Side-chain changes in a minibinder against a DUF302 domain-containing protein

The starting design was a helical minibinder of 91 residues that laid its second and third helices against a largely helical surface of the target, a DUF302 domain-containing protein from Alphaproteobacteria. All structures described here, like every gain, loss or neutral effect, were computed rather than measured.

Target sequence: MRTLGVAFGVMLTTAVPAQADEILTRPSGRSVTETLDRLQAQATEGGFTVVARVPHAKAARGVGMDLRPTEALIFGNPKGGTPLMACDQRIGLDLPLRALAWEDAGGKVWLMMPDPGAFRSRYGLGTACDGPIQAMRASIERLMDKATEP

Starting binder sequence: LEEERKEIEELTEEFQEVAEEALEEAEKLKNPKARQIFLGAVEFYLEDFMEAVERRKDSESEDVLESLISDLQKAIEIMQNILQNIIDFAN

In silico complex, binder last:
Amino acid sequence: MRTLGVAFGVMLTTAVPAQADEILTRPSGRSVTETLDRLQAQATEGGFTVVARVPHAKAARGVGMDLRPTEALIFGNPKGGTPLMACDQRIGLDLPLRALAWEDAGGKVWLMMPDPGAFRSRYGLGTACDGPIQAMRASIERLMDKATEP
Amino acid sequence: LEEERKEIEELTEEFQEVAEEALEEAEKLKNPKARQIFLGAVEFYLEDFMEAVERRKDSESEDVLESLISDLQKAIEIMQNILQNIIDFAN
Repeated sequence: MRTLGVAFGVMLTTAVPAQADEILTRPSGRSVTETLDRLQAQATEGGFTVVARVPHAKAARGVGMDLRPTEALIFGNPKGGTPLMACDQRIGLDLPLRALAWEDAGGKVWLMMPDPGAFRSRYGLGTACDGPIQAMRASIERLMDKATEP
Repeated sequence: LEEERKEIEELTEEFQEVAEEALEEAEKLKNPKARQIFLGAVEFYLEDFMEAVERRKDSESEDVLESLISDLQKAIEIMQNILQNIIDFAN
């Protein structure tokens, strides 16, 4: 006896690329520059050190090319980064943290950061690193949420 | 606002209590590398989140205080997960 499944016309989203799970993304109602200004302020108040601000669109104009608003913020905190690198030194390739704010063709602004959750599969880490990974991810998500809240 | 401030104090105490338990369990780990890793993770998150609490706890905005309550509830859950990770590693 076979039960016919109900066909609701469900689009099964197959597990699309693992890369989609490796990037944290938030929409922003602010400009690219304002979004990163807020992120930088939150990070600095949380004990992070700003390493660099990378003005991609301004740099593009410097070489005679037009690029929609695009900026990066590079920042770190060795109190969070050192436990990660003690797990696996190769995590140092992904530190300090990097954030990108950019405006798409429709004028919508996005904030993106690499997800530390990806370190586990990227470096073949055991569960002993889950704590440090969760701690960094939680801090990043809080910073991104505060930078993009209305 | 008095109710929100009282709840924030209670949740902050709970967050700190879970963090203290996580530090105690991490200190018991015999593997010195694991001990360093877990102590570092707990200390980082405790310091990071307590800075956010100290910045907002005296706000006169009900919306800010309600947001902090929500953030504290999430932070407690995250610290409990870290604690559980330490306990699982030890066993």

Helix 2 supplied most of the interface. Its I37 and A41 rested on target P132, and its F44 lay between target G80 and M136. Further along, the contacts became polar, with binder E47, D48 and R55 forming salt bridges to target K79, R142 and E45, respectively. From helix 3, I78 and I82 leaned on the target helix bearing G131 and A138, while D71 paired with target K146. Each step was compared with the incumbent, the best design up to that point.

1. The change F44V shortened a helix 2 residue whose ring lay against target F48, N77, K79, G80, A135, M136 and S139. The variant lost predicted affinity, and the starting design remained the incumbent. No reliable bound arrangement emerged, but valine was probably too short to fill the space left by the ring.

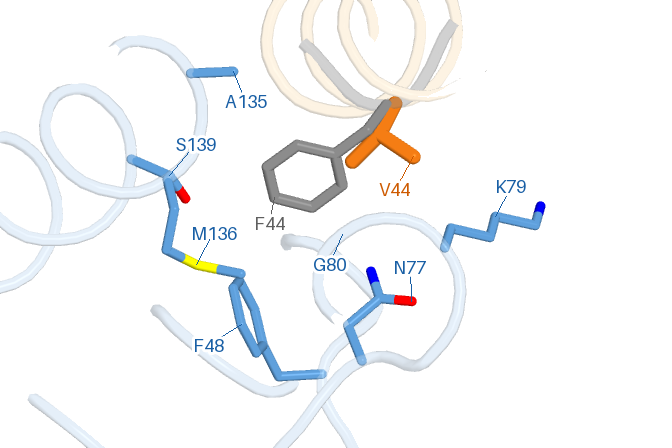
F44V laid onto the earlier design's pose, with the old side chain in gray, the new one in orange and target F48, N77, K79, G80, A135, M136 and S139 in blue. Here and below, any dashes link polar atoms that lie close in one sampled model; the text counts only contacts that most of the models share.

2. E51N replaced a helix 2 glutamate that only grazed target E45. Carrying this change, the binder was improved in predicted binding and became the incumbent. The asparagine made only glancing contact with target E45, G46 and G47, so the benefit may have come from removing a negative charge near the acidic E45.

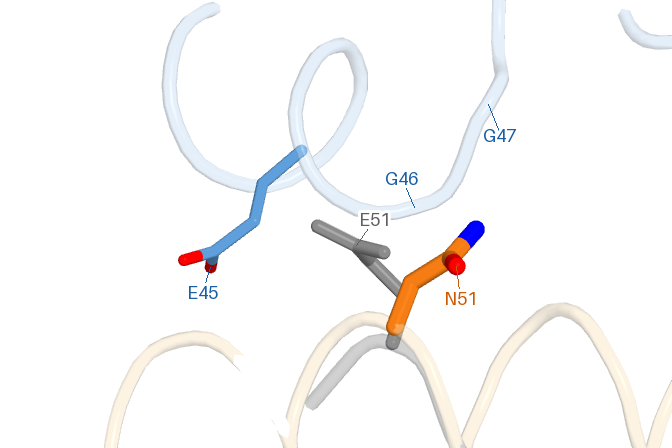
E51N with target E45, G46 and G47.

3. In helix 2, F49T exchanged a ring resting on target R142 for a small hydroxyl-bearing side chain. Introducing it increased the computed affinity, and it was carried forward. T49 hydrogen-bonded to target R142, as did binder Y45, while binder N51 bonded to the backbone of target G46 and binder R55 to target Q42. Removing the ring plausibly let polar groups settle around the arginine.

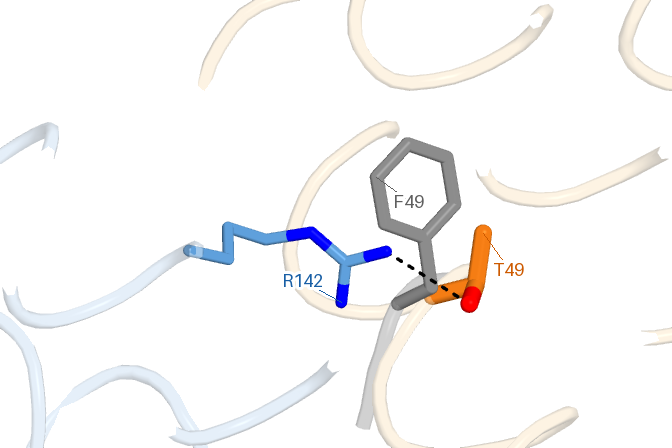
F49T with target R142.

4. Q16E placed a negative charge on helix 1, at a position with no persistent target contact. The change was classed as neutral for predicted affinity and was not retained. The glutamate also stayed clear of the target, which probably explained the lack of effect.

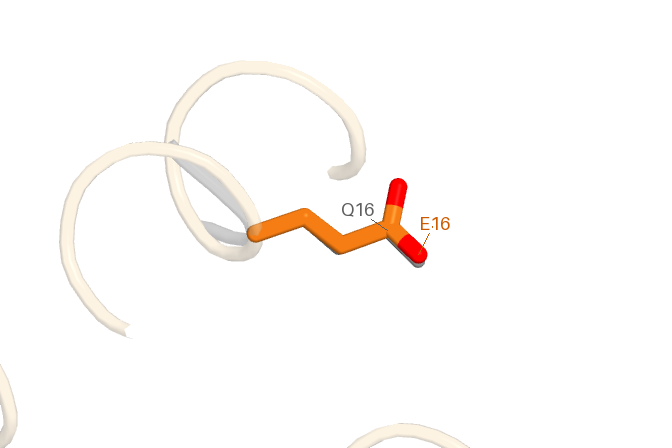
Q16E, with no target residue near enough to be drawn.

5. F89A removed a helix 3 ring that lay on target A128. The variant kept roughly the same modelled affinity, and the incumbent stood. Alanine made no lasting contact with the target, suggesting that packing at this end of the helix contributed little.

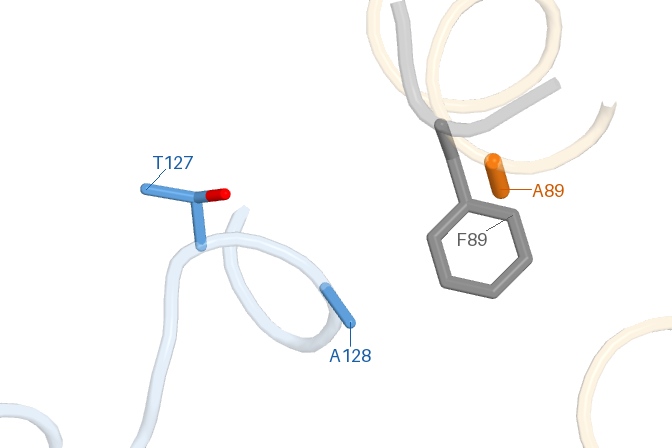
F89A with target T127 and A128.

6. F44Y added a hydroxyl to the ring seated among target F48, G80, M136 and their neighbours. With it, the binder was impaired in predicted binding relative to the incumbent, and phenylalanine was kept. Tyrosine hydrogen-bonded to target S139 but no longer touched F48 or N77. Binder N51 also lost its bond to target G46, and binder R56 its packing against target K146. Accommodating the hydroxyl may have displaced the ring, at a cost the new bond did not repay.

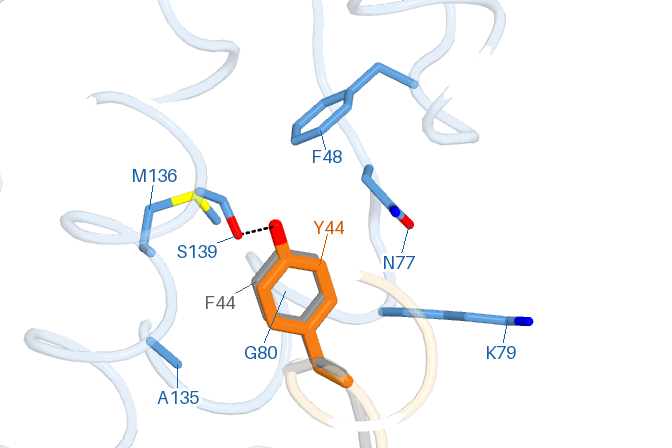
F44Y with target F48, N77, K79, G80, A135, M136 and S139.

7. Y45E altered a helix 2 tyrosine that covered target A135 and A138 and hydrogen-bonded to R142. Introducing it greatly decreased the predicted affinity, and it was set aside. The variant could not be placed on the target with confidence. Although glutamate could in principle pair with an arginine, it presumably made a poor substitute for an aromatic ring over these nonpolar alanines.

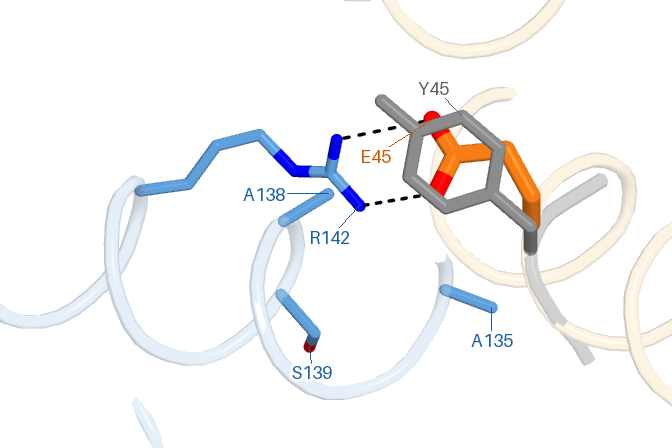
Y45E with target A135, A138, S139 and R142.

8. A75E lengthened a helix 3 residue that had only brushed target R142. This change was predicted to be affinity-reducing, and alanine stayed. E75 formed a salt bridge with the arginine, and binder A52 and I82 gained packing on target R142 and A135, respectively, but binder Y45 lost its hydrogen bond to R142. The new partner may have drawn the arginine out of a more favorable arrangement.

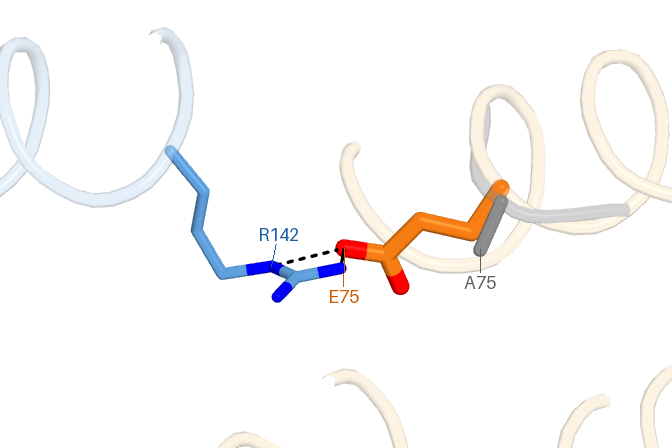
A75E with target R142.

9. This step combined F44N/N51Q/A52Y/N85R. In helix 2, F44 had filled the site beside target F48 and M136, N51 had bonded to the backbone of target G46, and A52 had skimmed target R142; in helix 3, N85 had bonded to the backbone of target T127 and G131. The variant suffered a large loss of predicted affinity and was dropped. It yielded no dependable pose. Loss of the F44 ring was a plausible cause, but its share could not be separated from those of the other changes.

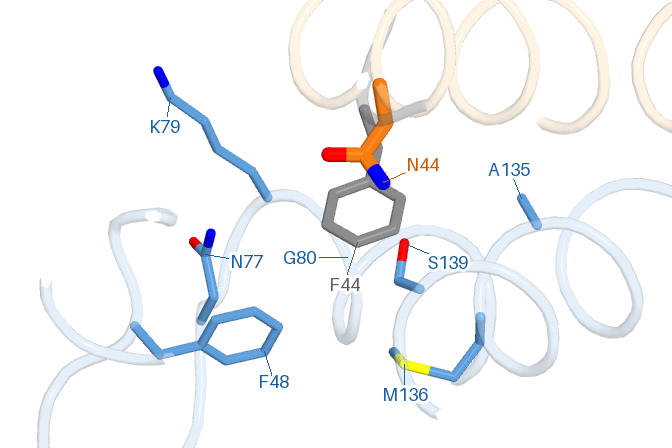
F44N with target F48, N77, K79, G80, A135, M136 and S139.

10. F89L put an aliphatic side chain in place of the helix 3 ring on target A128. Carrying it, the binder was essentially unchanged in modelled binding, and the incumbent was retained. Leucine preserved the contact. Elsewhere, binder D71 gained packing and a salt bridge with target R142, while binder N51 lost its bond to target G46. As with alanine, the position appeared tolerant.

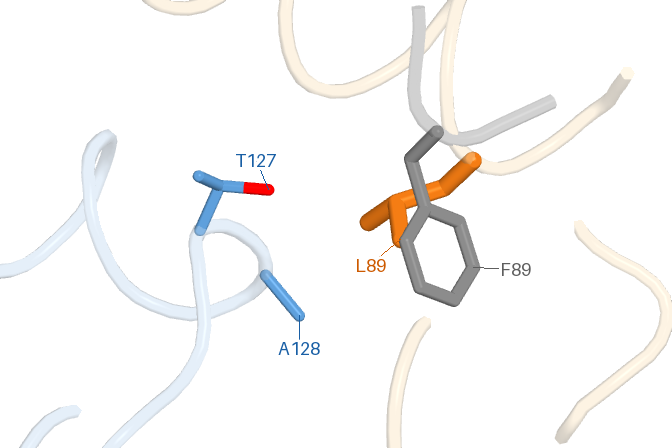
F89L with target T127 and A128.

11. A41F enlarged the helix 2 residue that sat against target P132. Introducing the ring sharply decreased the computed affinity, and the change was discarded. No trustworthy complex was obtained. The helices probably approached too closely here to admit a phenyl ring without being pushed apart.

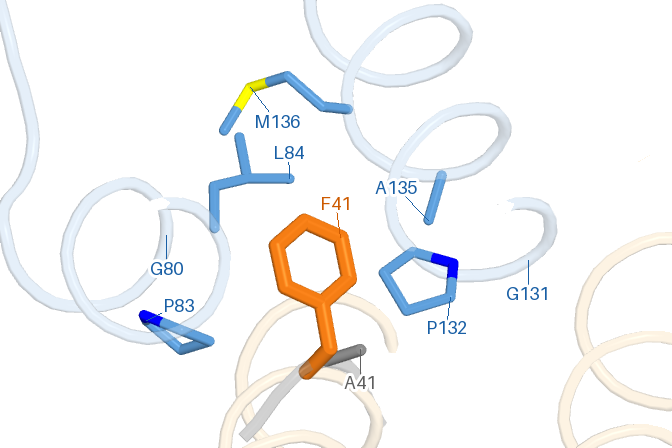
A41F with target G80, P83, L84, G131, P132, A135 and M136.

12. F38Q substituted an amide for a helix 2 ring that leaned on target A128. The prediction classed it as affinity-enhancing, and the variant became the incumbent. Q38 hydrogen-bonded to the backbone of target A128. Binder D48 gained packing on target S139 and binder D71 packed and paired with target R142, although binder R55 lost its bond to target Q42. An accessible backbone group seemed better served by a polar partner than by a ring.

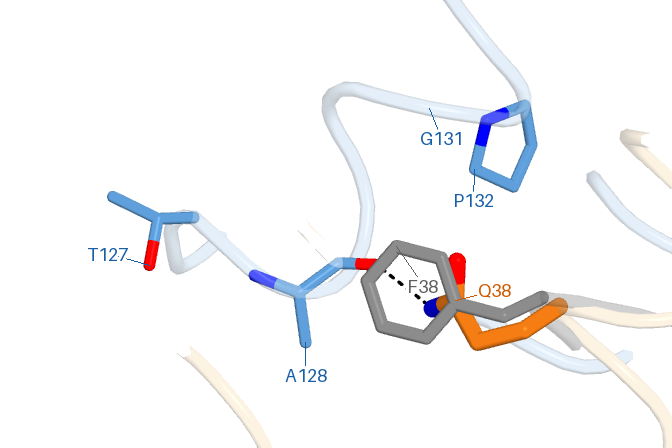
F38Q with target T127, A128, G131 and P132.

13. F44M put a flexible, nonpolar chain in place of the ring, which now touched target F48, K79, G80, A135, M136 and S139. The variant lost a great deal of predicted affinity and was not kept. Methionine reached only target K79, G80 and A135. Binder D71 gained a salt bridge to target K146, but binder D48, N51 and D71 each gave up a contact. Hydrophobicity was apparently insufficient without the ring's broad, rigid shape.

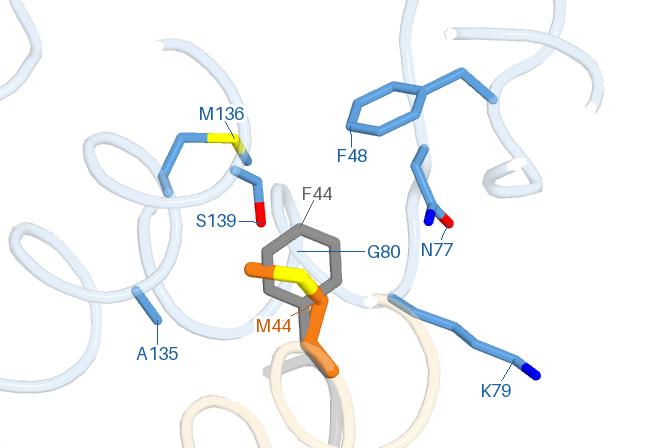
F44M with target F48, N77, K79, G80, A135, M136 and S139.

14. T49D brought a carboxylate to the position that hydrogen-bonded to target R142. Carrying it, the binder was predicted to bind less well than the incumbent, so threonine remained. Aspartate scarcely reached the arginine. Binder D48 gained a backbone hydrogen bond with target R142 and binder D71 paired with target K146, but the contacts of binder D48, N51 and R56 with target S139, G46 and K146, respectively, were reduced. Geometry probably mattered more here than complementary charge.

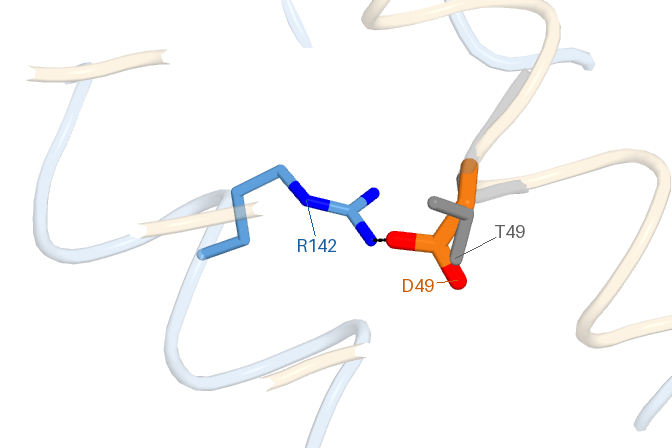
T49D with target R142.

15. This step combined A52D/R56N/N81G/F89L. In helix 2, A52 had rested on target R142, and R56 had lain against the like-charged target K146; in helix 3, N81 had grazed target Q134, and F89 had covered target A128. Introducing the set increased the predicted affinity, and all four changes were carried forward. D52 formed salt bridges with target R142 and K146, while binder D71 switched its bridge from R142 to K146. N56 only brushed that lysine, G81 made no steady contact, and L89 still lay on target A128. Replacing repulsion with attraction was a likely explanation, although no single change could be credited, and F89L alone had been neutral earlier.

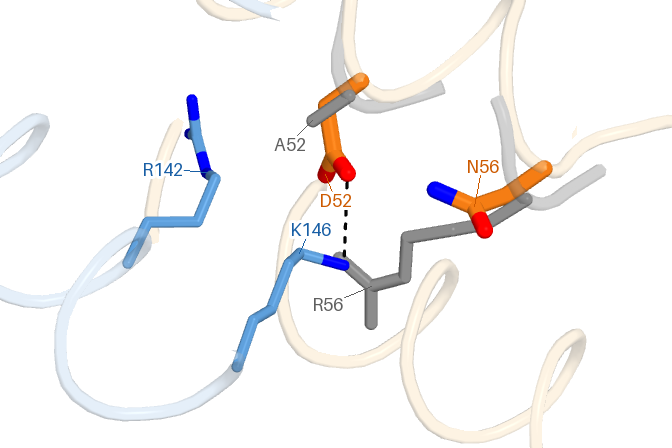
A52D/R56N with target R142 and K146.

16. F44T placed a short, polar residue where the ring had stretched from target K79 and G80 to F48 and M136. It was computed to be strongly affinity-reducing, and the incumbent stood. Threonine bonded to the backbone of target K79 but packed only against K79 and G80, and binder D48 and N51 lost contacts with target S139 and G46. Much of the site was presumably left unfilled.

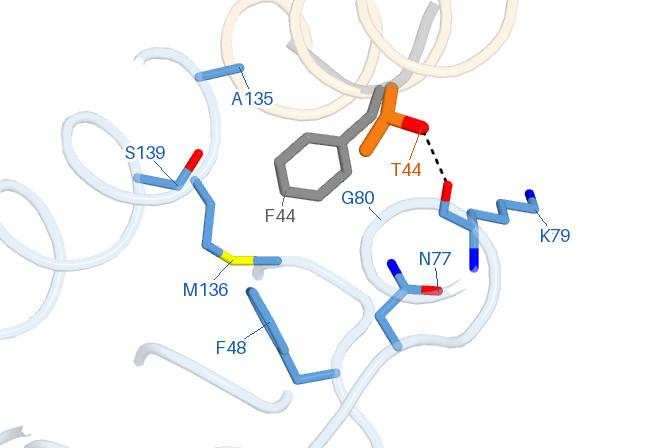
F44T with target F48, N77, K79, G80, A135, M136 and S139.

17. R55L replaced a helix 2 arginine that lay along target E45 and bonded to its backbone. The variant kept about the same predicted affinity and was not adopted. Leucine preserved the packing without the hydrogen bond, implying that neither that bond nor the positive charge was essential.

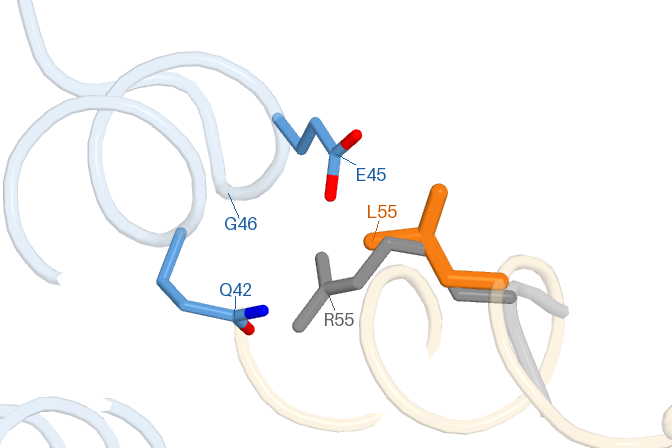
R55L with target Q42, E45 and G46.

18. A75Q set a neutral amide at the helix 3 position that lightly touched target R142. With this change, the binder was impaired in modelled binding, and alanine was retained. Glutamine packed against the arginine and hydrogen-bonded to it. Binder D48 gained a backbone hydrogen bond with the same residue and binder I82 met target A135, but binder N51 lost its bond to target G46. Since glutamate had also been unfavorable, crowding near the arginine seemed a likelier cause than charge.

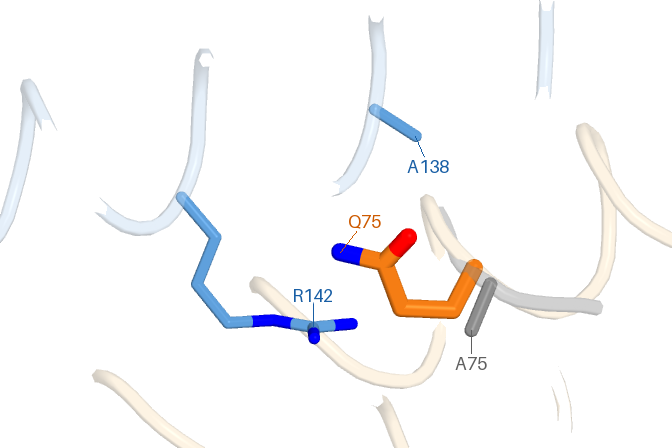
A75Q with target A138 and R142.

The best design overall came from step 15 and carried F38Q/T49's parent change F49T/E51N/A52D/R56N/N81G/F89L. Its predicted binding was far better than that of the start, and its interface was modelled with confidence.

Final binder sequence: LEEERKEIEELTEEFQEVAEEALEEAEKLKNPKARQIQLGAVEFYLEDTMNDVERNKDSESEDVLESLISDLQKAIEIMQGILQNIIDLAN

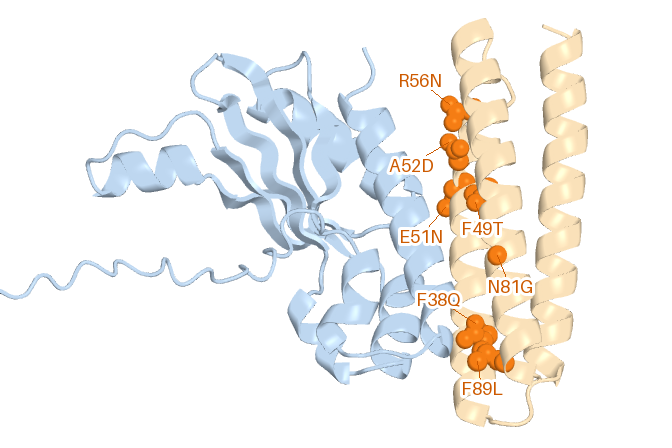
The whole final complex, with the target in pale blue, the binder in pale orange and the side chains that differ from the start as orange spheres.

Against this target, the predictions favored a closely fitted nonpolar centre on binder helix 2. Position 44 called for phenylalanine, which outperformed every replacement tried in the site beside target F48 and M136. Tyrosine suited position 45, over target A135 and A138, and the small alanine suited position 41, against target P132. Binder I37, I78 and I82 added packing, and binder E47, D48 and D71 added salt bridges, although these were never varied.

Around that centre, the predictions favored well-placed polar groups: glutamine at binder position 38 and asparagine at 51 for the target backbone, and threonine at 49 for target R142. Aspartate at 52 with a neutral residue at 56 appeared to suit target R142 and K146, though only tested within a combined change. Binder positions 16, 55 and 89 tolerated the changes tried. The predictions argued against bulk at 41, longer side chains at 75, and acids at 45 or 49, even where a new charge or hydrogen bond looked complementary to the target's arginine.